Scientist: The target is an acyl carrier protein from Nostocales, and the binder is an antibody Fv with a heavy and a light chain. Residues are numbered sequentially along each chain.
Target sequence: MSNAEQLNIERTVLELLEYFVCEAGQKPQLTDILIDDLKVDGDDFGMDFVLELQRKFQIKIPAKEWNEVFTVQDVVNLVKRFYQ
Starting binder sequences: VH: EVQLVESGGGLVQPGGSLRLSCAASEITLSNSYMRWVRQAPGKGLEWVSDIRHKDRTYYADSVKGRFSISRDNSKNTMYLQMSDLRAEDTAVYYCARVPPVFQPERNVWGQGTTVTVSS VL: DIQMTQSPASLSASVGDRVTISCQASQDTLFIHNWYQHKPGRAPKLLIFDADTLHTGVPSRFSGSGSGTHFTLTISSLQPEDIATYYCLQHDYRLVTFGGGTKVEIK

In silico complex, binder last:
């Protein structure tokens, strides 16, 4: 996986979180905790963010894989694992 | 006990309007992903509309421009405003909470309300 | 646009038979794929979430499988209470599509 592909994954995750999850003017960071910092509820995360993320990268991440995802960095790492 | 109760169905003439309500108890509708599904007589289930986070709305092509989904958080109630009704809109209309991806056990359906569009 | 083709439209089987219902998407589905049971006069009931996850309280004789464009619901040993119409559903973030349904009856 190239450095350009890794940066694209990071940028895309942050852009999608900003669009679907964050309040107006809030910029997500890789160190943010999904529940505590971004106030993620399962509804908006799973139905909008996860589905669009999968479409953008043409990947399928089984729902159970999300059980160990707590930070934005964890989301990026999960996408890297399933990308390809 | 978590419940969704639809109301507002009835007999209406073609071209008429009708508003369906979906009242929720023991769940908060604000920020929940909510759905209308219908079943015409002798036919299968058909998705009608969703209202999602930040009140983003989505519609099936068959109803786009004629139906409007909304919610009133102070009344914990979702609505489906139907306009320019047609015979093919005759159906039982269900409201439902969309199953959350990580907590699909939290899915809930109402009992349905019947809309009949007939001369 | 994703079109869902569900087969068969109806079937009749004996108690104890293995029943398989298929759902075919018009293109590779990277999204959530669910199965519902619907009995007349009742609300639809979620059976299978995300292709293969059995919903809480659903009997273990029900199972789901599939990926890409082809998904199946299997009832390993048909019971009288399984008489219903079964629907596949596919969800992307904008559009939701039900299959045409499969009516299951007992011989």
């Amino acid at each position: 996986m190239s450095n350009a592909e890794q940066l694209n994954i990071e940028r895309t995750v942050l852009e999608l979180l900003e669009y679907f999850v964050c309040e107006a003017g809030q910029k997500p960071q890789l160190t943010d905790i999904l529940i505590d910092d971004l106030k993620v509820d399962g509804d908006d995360f799973g139905m909008d963010f996860v589905l669009e993320l999968q479409r953008k990268f043409q990947i399928k991440i089984p729902a159970k894989e999300w059980n160990e995802v707590f930070t934005v960095q964890d989301v990026v790492n999960l996408v890297k694992r399933f990308y390809q | 006990e978590v419940q969704l109760v639809e109301s507002g169905g009835g007999l209406v003439q073609p071209g008429g309007s009708l508003r369906l309500s979906c009242a929720a108890s023991e769940i908060t509708l604000s920020n929940s992903y909510m759905r209308w599904v219908r079943q015409a007589p002798g036919k299968g289930l058909e998705w009608v509309s969703d209202i999602r986070h930040k009140d983003r709305t989505y519609y099936a092509d068959s109803v786009k421009g004629r139906f409007s989904i909304s919610r009133d958080n102070s009344k914990n109630t979702m609505y489906l405003q139907m306009s320019d009704l047609r015979a093919e809109d005759t159906a039982v209309y269900y409201c439902a909470r969309v199953p959350p991806v990580f907590q699909p056990e939290r899915n809930v359906w109402g009992q349905g309300t019947t809309v009949t569009v007939s001369s | 646009d994703i079109q869902m083709t569900q087969s068969p439209a109806s079937l009749s089987a004996s108690v104890g038979d293995r029943v398989t219902i298929s759902c075919q998407a018009s293109q590779d589905t990277l999204f959530i794929h669910n199965w519902y049971q619907h009995k007349p006069g009742r609300a639809p009931k979620l059976l299978i979430f995300d292709a293969d996850t059995l919903h809480t309280g659903v009997p273990s004789r029900f199972s789901g499988s599939g990926s890409g464009t082809h998904f199946t619901l299997t009832i390993s040993s048909l019971q009288p209470e399984d008489i219903a119409t079964y629907y596949c559903l596919q969800h992307d973030y904008r559009l939701v599509t039900f299959g045409g349904g499969t009516k299951v009856e007992i011989k």
How does the starting design sit?

Colleague: Structures and shifts in binding alike are computed, not measured at the bench. In the model, heavy Tyr33, Arg52, Arg56 and Arg97 face an acidic patch, target Asp43, Asp44 and Asp48. Heavy Val98, Val101 and Phe102 cover greasy target residues, including Phe45, Met47 and Trp66. The light chain reaches target Gln54, Gln58 and Ile59 through Leu30, and Lys60 through Asp50.

Scientist: Take heavy R52S, V98R and P99I with light L30H. Heavy Arg52 has a salt bridge with target Asp48, Val98 packs on Met47, and Pro99 grazes Met47. Light Leu30 packs on target Gln58 and Ile59, and its backbone hydrogen-bonds to Gln54. How does binding shift, if at all?

Colleague: It is predicted to shift downward, by a lot, so the running best stays. The model finds no reliable arrangement for the four new residues, so contacts can't say which one hurts. Putting charged Arg98 where a valine met Met47 is one plausible problem.

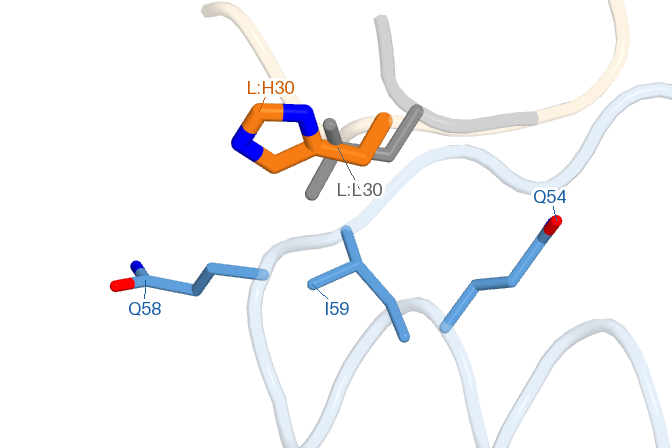
Light L30H, with the old side chain gray, the new one orange and target residues Gln54, Gln58 and Ile59 blue. Only one of the repeated predictions is pictured each time, with dashes for its possible hydrogen bonds; the text follows the consensus of the predictions, so the two can differ.

Scientist: Next is heavy H53R alone. His53 only grazes target Phe20. Is the variant a stronger binder?

Colleague: No, it is expected to bind about as well, and the running best stands. Arg53 gains a salt bridge with target Asp44, packs on Val21 and Asp44, and hydrogen-bonds to the backbones of Val21 and Lys39. The charges match, yet the contacts don't explain why nothing is gained overall.

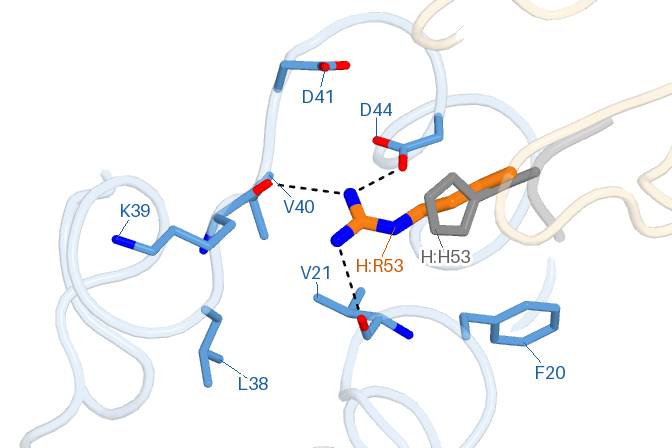
Heavy H53R beside target residues Phe20, Val21, Lys39 and Asp44.

Scientist: Now heavy S32Y and F102W with light L30I and Y93D. Heavy Ser32 has no steady contact, and Phe102 packs on target Phe45 and Trp66. Light Leu30 is as before, and Tyr93 packs on Phe20 and Asp48. Characterise the binding outcome.

Colleague: Unchanged binding, by prediction; nothing is carried forward. Heavy Trp102 adds packing on target Val40, while Tyr32 only skims the acidic loop. Light Ile30 packs on Gln54, Gln58 and Ile59 but loses the backbone bond. Light Asp93 pairs with target Arg55 yet sits near Glu52, a like charge, and heavy Arg97 loses its salt bridge with Asp43. Gains and losses may cancel.

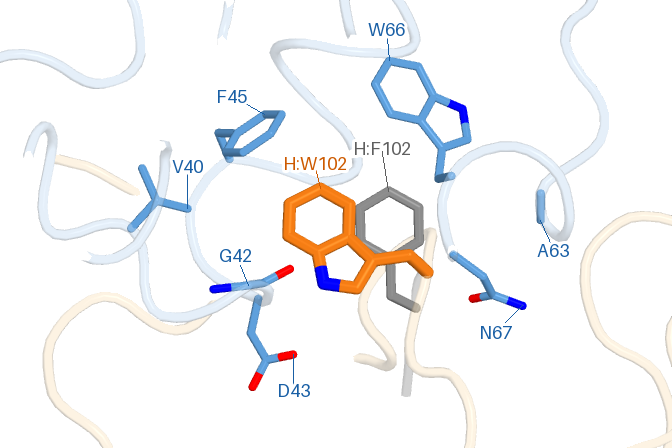
Heavy F102W beside target residues Val40, Phe45 and Trp66.

Scientist: With heavy R97D and light Y93F, heavy Arg97 starts with packing and a salt bridge on target Asp43, and light Tyr93 with packing on Phe20 and Asp48. How might binding shift?

Colleague: It isn't predicted to shift, and the running best stays. Heavy Asp97 makes no steady contact, as expected for an acid facing an acid. Light Phe93 still packs on target Phe20, and now on Glu52. The Asp43 salt bridge seems dispensable in this pairing.

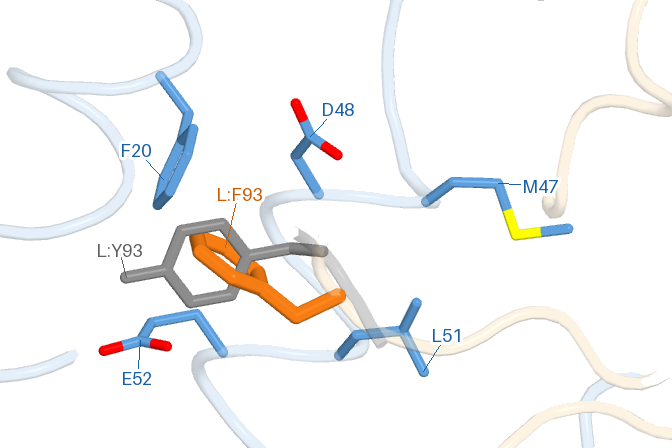
Light Y93F beside target residues Phe20, Asp48 and Glu52.

Scientist: Consider heavy Y33R and R52Y with light L30V and H91S. Heavy Tyr33 packs on target Asp44, Met47 and Asp48 and hydrogen-bonds to Asp48 and the backbone of Asp44. Heavy Arg52 pairs with Asp48, light Leu30 is unchanged, and light His91 packs on Met47. Is this variant stronger?

Colleague: No, it is predicted to be a much weaker binder, and it is dropped. The new residues have no trustworthy placement, so the cause can't be read from contacts. Losing the aromatic ring at heavy 33 is one suspect among four.

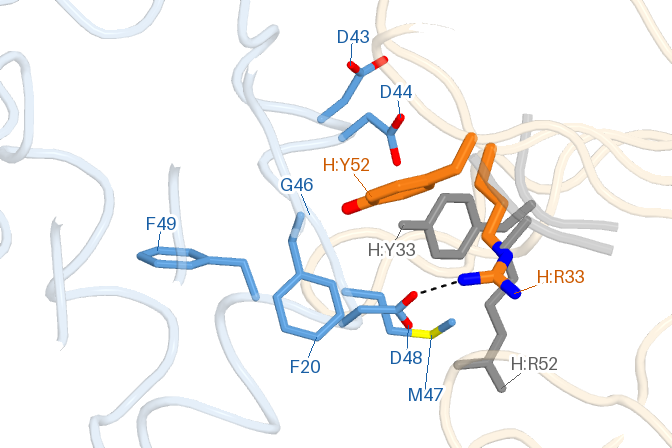
Heavy Y33R and R52Y beside target residues Asp44, Met47 and Asp48.

Scientist: Heavy P100G comes alone. Pro100 packs on target Asp43. What is the binding outcome?

Colleague: Improved binding, by prediction, so P100G joins the running best. Gly100 merely brushes Asp43, but heavy Val101 now also packs on target Trp66, light Ile32 on Met47 and light Phe49 on Ala63. Heavy Tyr33 loses its bond to the Asp44 backbone. Glycine's flexibility may let the neighbouring loop settle better.

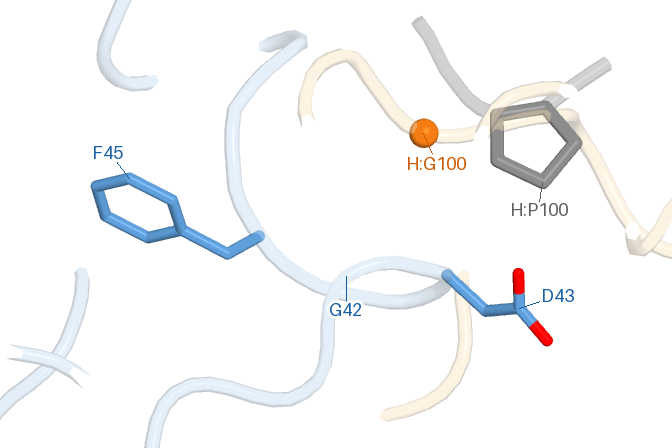
Heavy P100G beside target residues Gly42, Asp43 and Phe45.

Scientist: On that design, try heavy S32T, K54F and R56M with light D52Y. Heavy Ser32 hydrogen-bonds to target Asp44, and Lys54 to the backbones of Glu18, Tyr19 and Cys22. Heavy Arg56 packs on Phe20 and pairs with Asp48, while light Asp52 touches nothing steadily. Does binding shift?

Colleague: Downward, the model predicts, and the running best stays. Heavy Thr32 only grazes Asp44, Phe54 packs on Cys22 alone, and neither heavy Met56 nor light Tyr52 holds a steady contact. Uncharged replacements probably can't restore the polar contacts, though no single one is shown to blame.

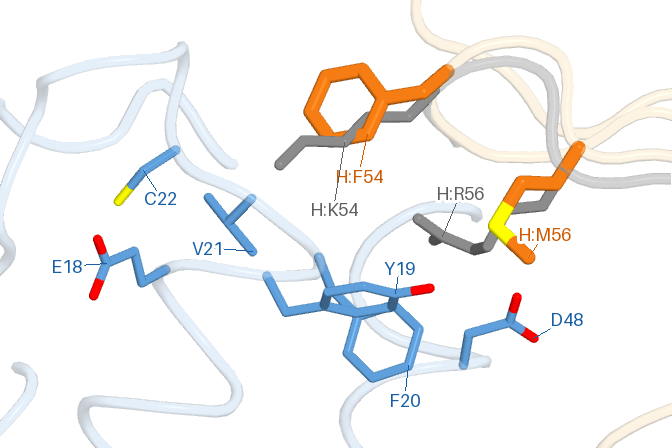
Heavy K54F and R56M beside target residues Tyr19, Phe20, Cys22 and Asp48.

Scientist: Heavy R56A isolates that position, removing the packing on target Phe20 and the salt bridge with Asp48. Is it a stronger binder?

Colleague: No, it is predicted to bind about as well, so the running best is kept. Ala56 is too short to keep either contact. Arg56 therefore looks dispensable here, and its loss alone may not account for the previous result.

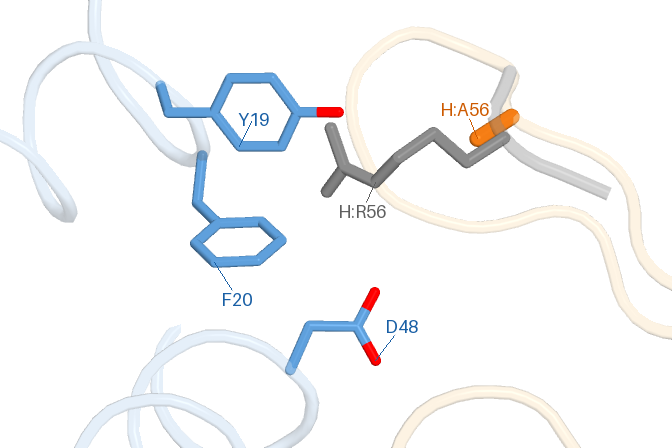
Heavy R56A beside target residues Tyr19, Phe20 and Asp48.

Scientist: Then heavy N31Y and R97H with light L30I and H91R. Heavy Asn31 grazes target Asp44, and Arg97 pairs with Asp43 and Asp44. Light Leu30 keeps its Gln54, Gln58 and Ile59 contacts, and His91 packs on Met47 and Leu51. Characterise the outcome.

Colleague: Impaired binding, by prediction; none is kept. Heavy Tyr31 packs on target Asp41, and His97 holds Asp43 by a hydrogen bond. Light Arg91 gains a salt bridge with Asp48, but light Ile30 loses steady contact and heavy Arg56 lets go of Asp48. The lost packing at light 30 may contribute, but nothing isolates it.

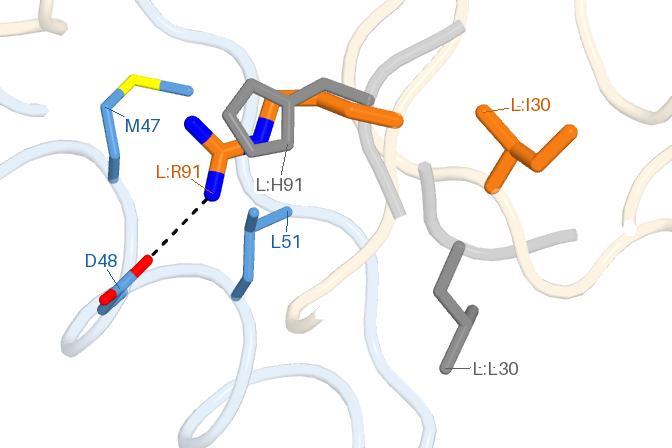
Light L30I and H91R, with the old binder laid onto the new pose, beside target residues Met47, Asp48 and Leu51.

Scientist: What about heavy S30Y with V101K? Ser30 has no steady contact, and Val101 packs on target Met47, Val50, Ala63 and Trp66. How does binding shift?

Colleague: Downward, according to the prediction, and the running best stays. Tyr30 still touches nothing steadily. Lys101 keeps Ala63 and gains Gly46, but loses Met47, Val50 and Trp66 and sits near Lys60. A charge in a greasy pocket, close to a like charge, is the likelier cause.

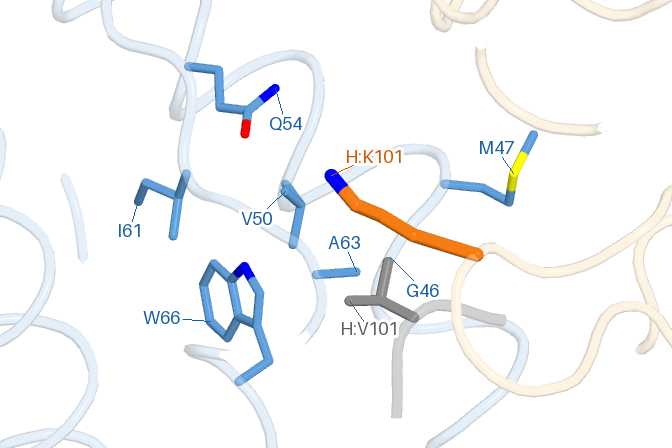
Heavy V101K beside target residues Met47, Val50, Ala63 and Trp66.

Scientist: Heavy S32N comes with light L30Y. Heavy Ser32 hydrogen-bonds to target Asp44; light Leu30 still has its backbone bond to Gln54 and packing on Gln58 and Ile59. Is it stronger?

Colleague: No, it is modelled as binding about as well, and the running best remains. Heavy Asn32 only grazes Asp44. Light Tyr30 keeps the old contacts and adds packing on Gln54, so its larger ring seems to be accommodated without a net benefit.

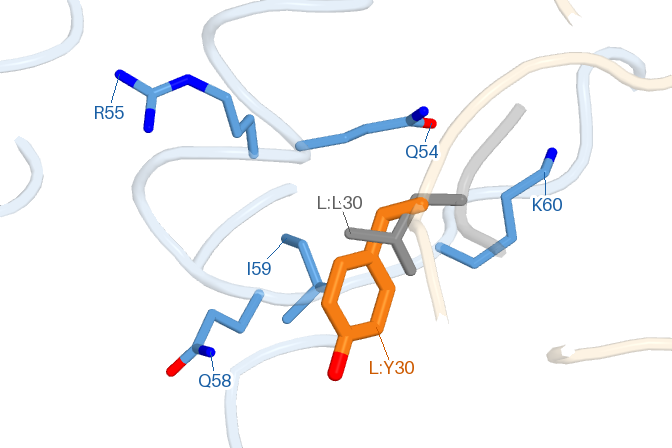
Light L30Y beside target residues Gln54, Gln58 and Ile59.

Scientist: Heavy S32M and K54S remove two polar side chains: Ser32, bonded to target Asp44, and Lys54, bonded to the backbones of Glu18, Tyr19 and Cys22. What is the outcome?

Colleague: Unchanged binding, by prediction, with no change to the running best. Met32 skims Asp41, and Ser54, probably too short, makes no steady contact. Those hydrogen bonds appear to add little here.

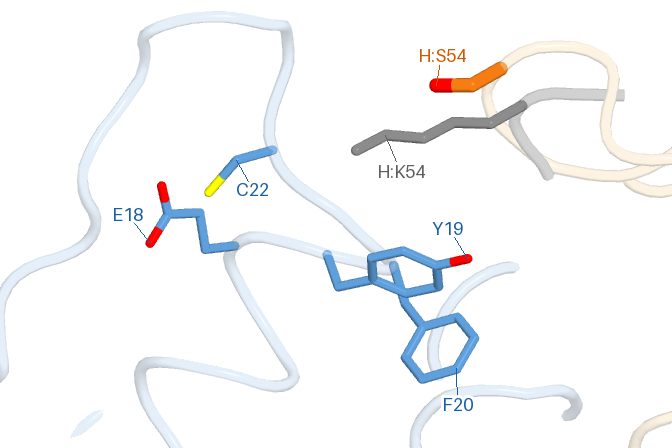
Heavy K54S beside target residues Glu18, Tyr19 and Cys22.

Scientist: Heavy F102W returns, now alone on the glycine-bearing design. Phe102 packs on target Gly42, Phe45 and Trp66. Does binding shift?

Colleague: No shift is predicted, so Phe102 stays. In this pose Trp102 only lightly touches target Gly42, Asp43 and Asn67. The bigger ring may simply not be seated in the greasy pocket.

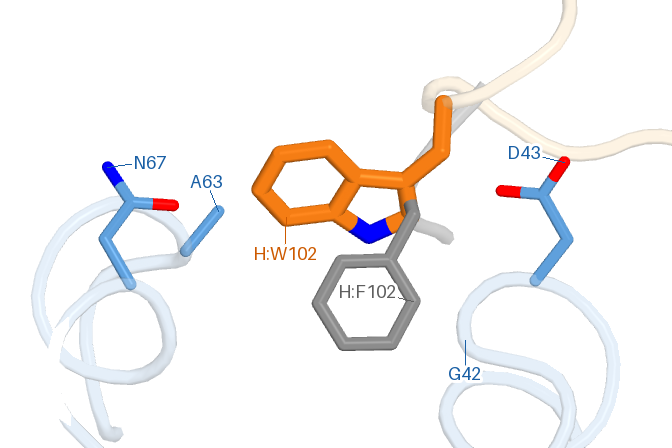
Heavy F102W, with the old binder laid onto the new pose, beside target residues Gly42, Asp43 and Asn67.

Scientist: Pair heavy F102W with light L30I, then. The old residues' contacts are the same: Phe102 on target Gly42, Phe45 and Trp66, and Leu30 on Gln54, Gln58 and Ile59. Is that variant a stronger binder?

Colleague: Yes, stronger, by prediction, and both replacements are carried forward. Heavy Trp102 now packs on Leu34, Ile35, Val40, Gly42, Phe45 and Trp66, and hydrogen-bonds to Trp66's backbone. Light Ile30 keeps its contacts and adds packing on Gln54 and Lys60. The large aromatic ring probably suits the pocket once seated, but the gain belongs to the pair.

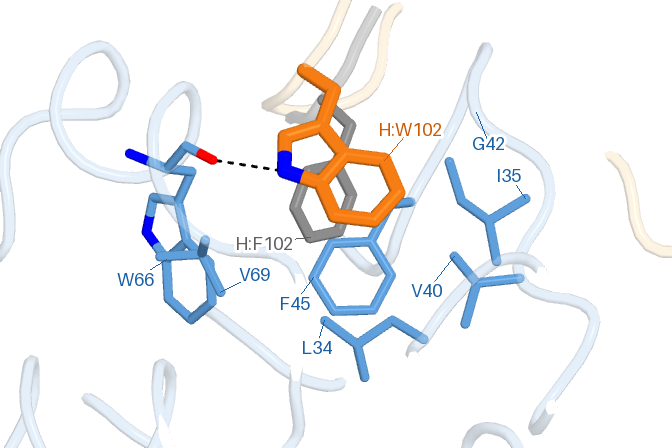
Heavy F102W beside target residues Leu34, Val40, Phe45 and Trp66.

Scientist: On the new running best, heavy K54A and P99F. Lys54 bonds to the backbones of target Glu18, Tyr19 and Cys22 and packs on Phe20; Pro99 grazes Asp43 and Met47. Characterise the outcome.

Colleague: Strongly impaired binding, by prediction; both are dropped. Ala54 loses its contacts, while Phe99 still only grazes the target. Elsewhere, heavy Trp102 loses Ile35 and heavy Arg106 its salt bridge with Asp43. Since K54S came without a penalty earlier, the bulk of Phe99 is a suspect, though unproven.

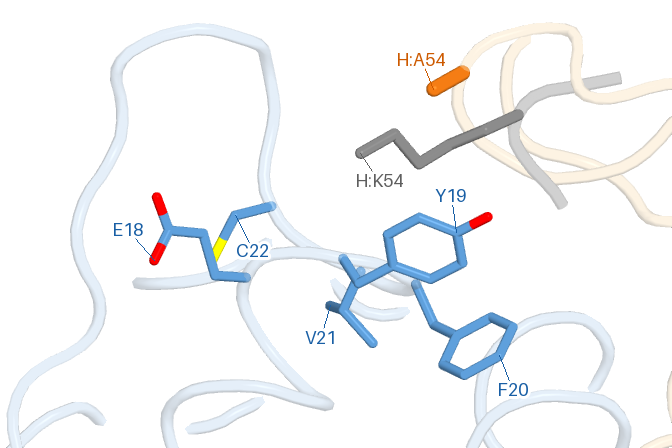
Heavy K54A beside target residues Glu18, Tyr19, Phe20 and Cys22.

Scientist: Light F49Y is a single replacement. Phe49 packs on target Ala63. How does binding shift?

Colleague: Downward, the model predicts, and Phe49 stays. Tyr49 still packs on Ala63, but heavy Tyr33 loses its backbone bond to Asp44 and heavy Trp102 its packing on Ile35. The added hydroxyl may be unwelcome in a greasy spot.

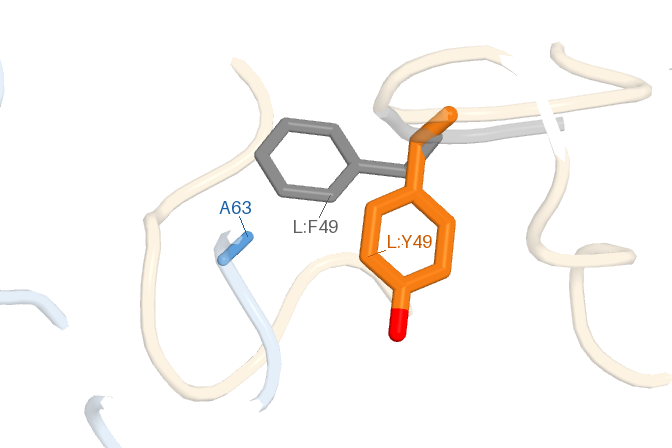
Light F49Y beside target residue Ala63.

Scientist: Heavy Y33R now stands alone. Tyr33 packs on target Asp44 and Met47, and its backbone bonds to Asp44. Is it stronger?

Colleague: No, it is predicted to be far weaker, so Tyr33 stays. Arg33 packs on the same residues and even gains a salt bridge with Asp44, but heavy Trp102 loses Ile35 and Gly42. Opposite charge evidently doesn't make up for the aromatic ring in the model.

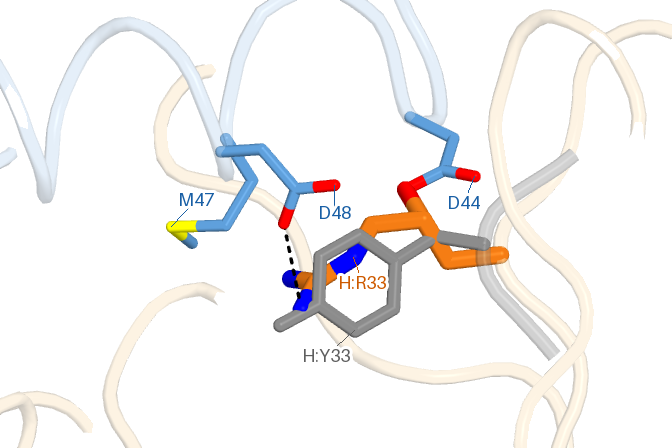
Heavy Y33R beside target residues Asp44, Met47 and Asp48.

Scientist: Last, heavy R52S with light T53I, D92S and Y93H. Heavy Arg52 packs on and pairs with target Asp48. Light Thr53 has no steady contact, Asp92 grazes Leu51, and Tyr93 packs on Leu51 and Arg55. What is the outcome?

Colleague: Improved binding, by prediction, and all four are carried forward. Heavy Ser52 only grazes Asp48, but light Ile53 packs on Lys64 and light His93 hydrogen-bonds to Glu52 while packing on Arg55. Light Ser92 still grazes Leu51. Heavy Lys54 trades backbone bonds for a salt bridge with Glu23. The new light-chain contacts may outweigh the lost salt bridge, but no replacement is isolated.

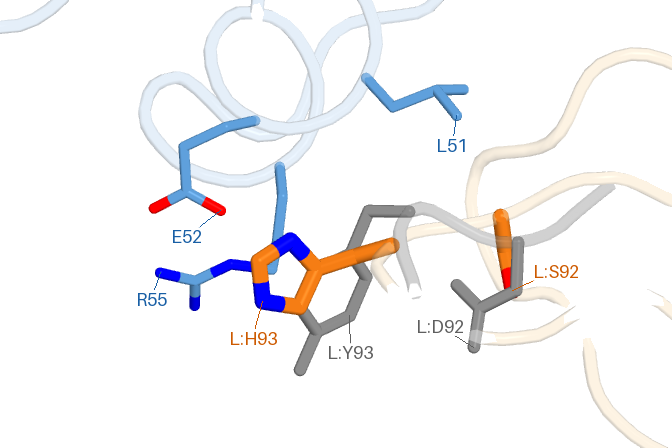
Light Y93H and D92S beside target residues Leu51, Glu52 and Arg55.

Scientist: So which design ends up as the overall best?

Colleague: This last one, predicted to be far better than the start. It carries heavy R52S, P100G and F102W with light L30I, T53I, D92S and Y93H.
Final binder sequences: VH: EVQLVESGGGLVQPGGSLRLSCAASEITLSNSYMRWVRQAPGKGLEWVSDISHKDRTYYADSVKGRFSISRDNSKNTMYLQMSDLRAEDTAVYYCARVPGVWQPERNVWGQGTTVTVSS VL: DIQMTQSPASLSASVGDRVTISCQASQDTIFIHNWYQHKPGRAPKLLIFDADILHTGVPSRFSGSGSGTHFTLTISSLQPEDIATYYCLQHSHRLVTFGGGTKVEIK

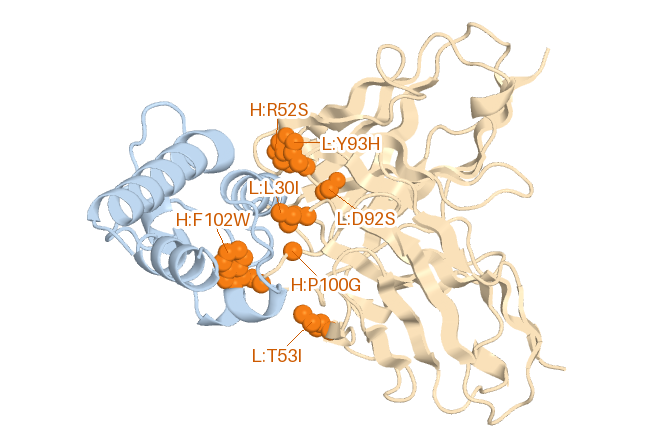
The whole final complex, with the target pale blue, the binder pale orange and the side chains that differ from the start as orange spheres.

Scientist: What does this target want from a binder?

Colleague: The predictions favor an aromatic tyrosine at heavy 33, against target Asp44, Met47 and Asp48; arginine there fares far worse even alone. They favor glycine at heavy 100 and phenylalanine at light 49, both supported by single replacements. For the pocket around target Phe45, Ala63 and Trp66, they favor valine at heavy 101 and a well-seated tryptophan at heavy 102, though the tryptophan helps only alongside light Ile30.

Light 30 seems to suit a greasy side chain, but isoleucine's results vary with its partners. Light Asp50, paired with target Lys60, is never tested. The acidic patch tempts one to add positive charge, yet heavy Arg53 brings no gain, heavy Arg56 is dispensable when tested alone, and heavy Arg52 is replaced in the best design. Light 93 tolerates several side chains, with histidine in the best set.

What to avoid is arginine at heavy 33 and, more tentatively, charge at heavy 98 or 101 and bulk at heavy 99, since those came only in mixed variants. A new salt bridge is no promise of better predicted binding if it disturbs the packing around it.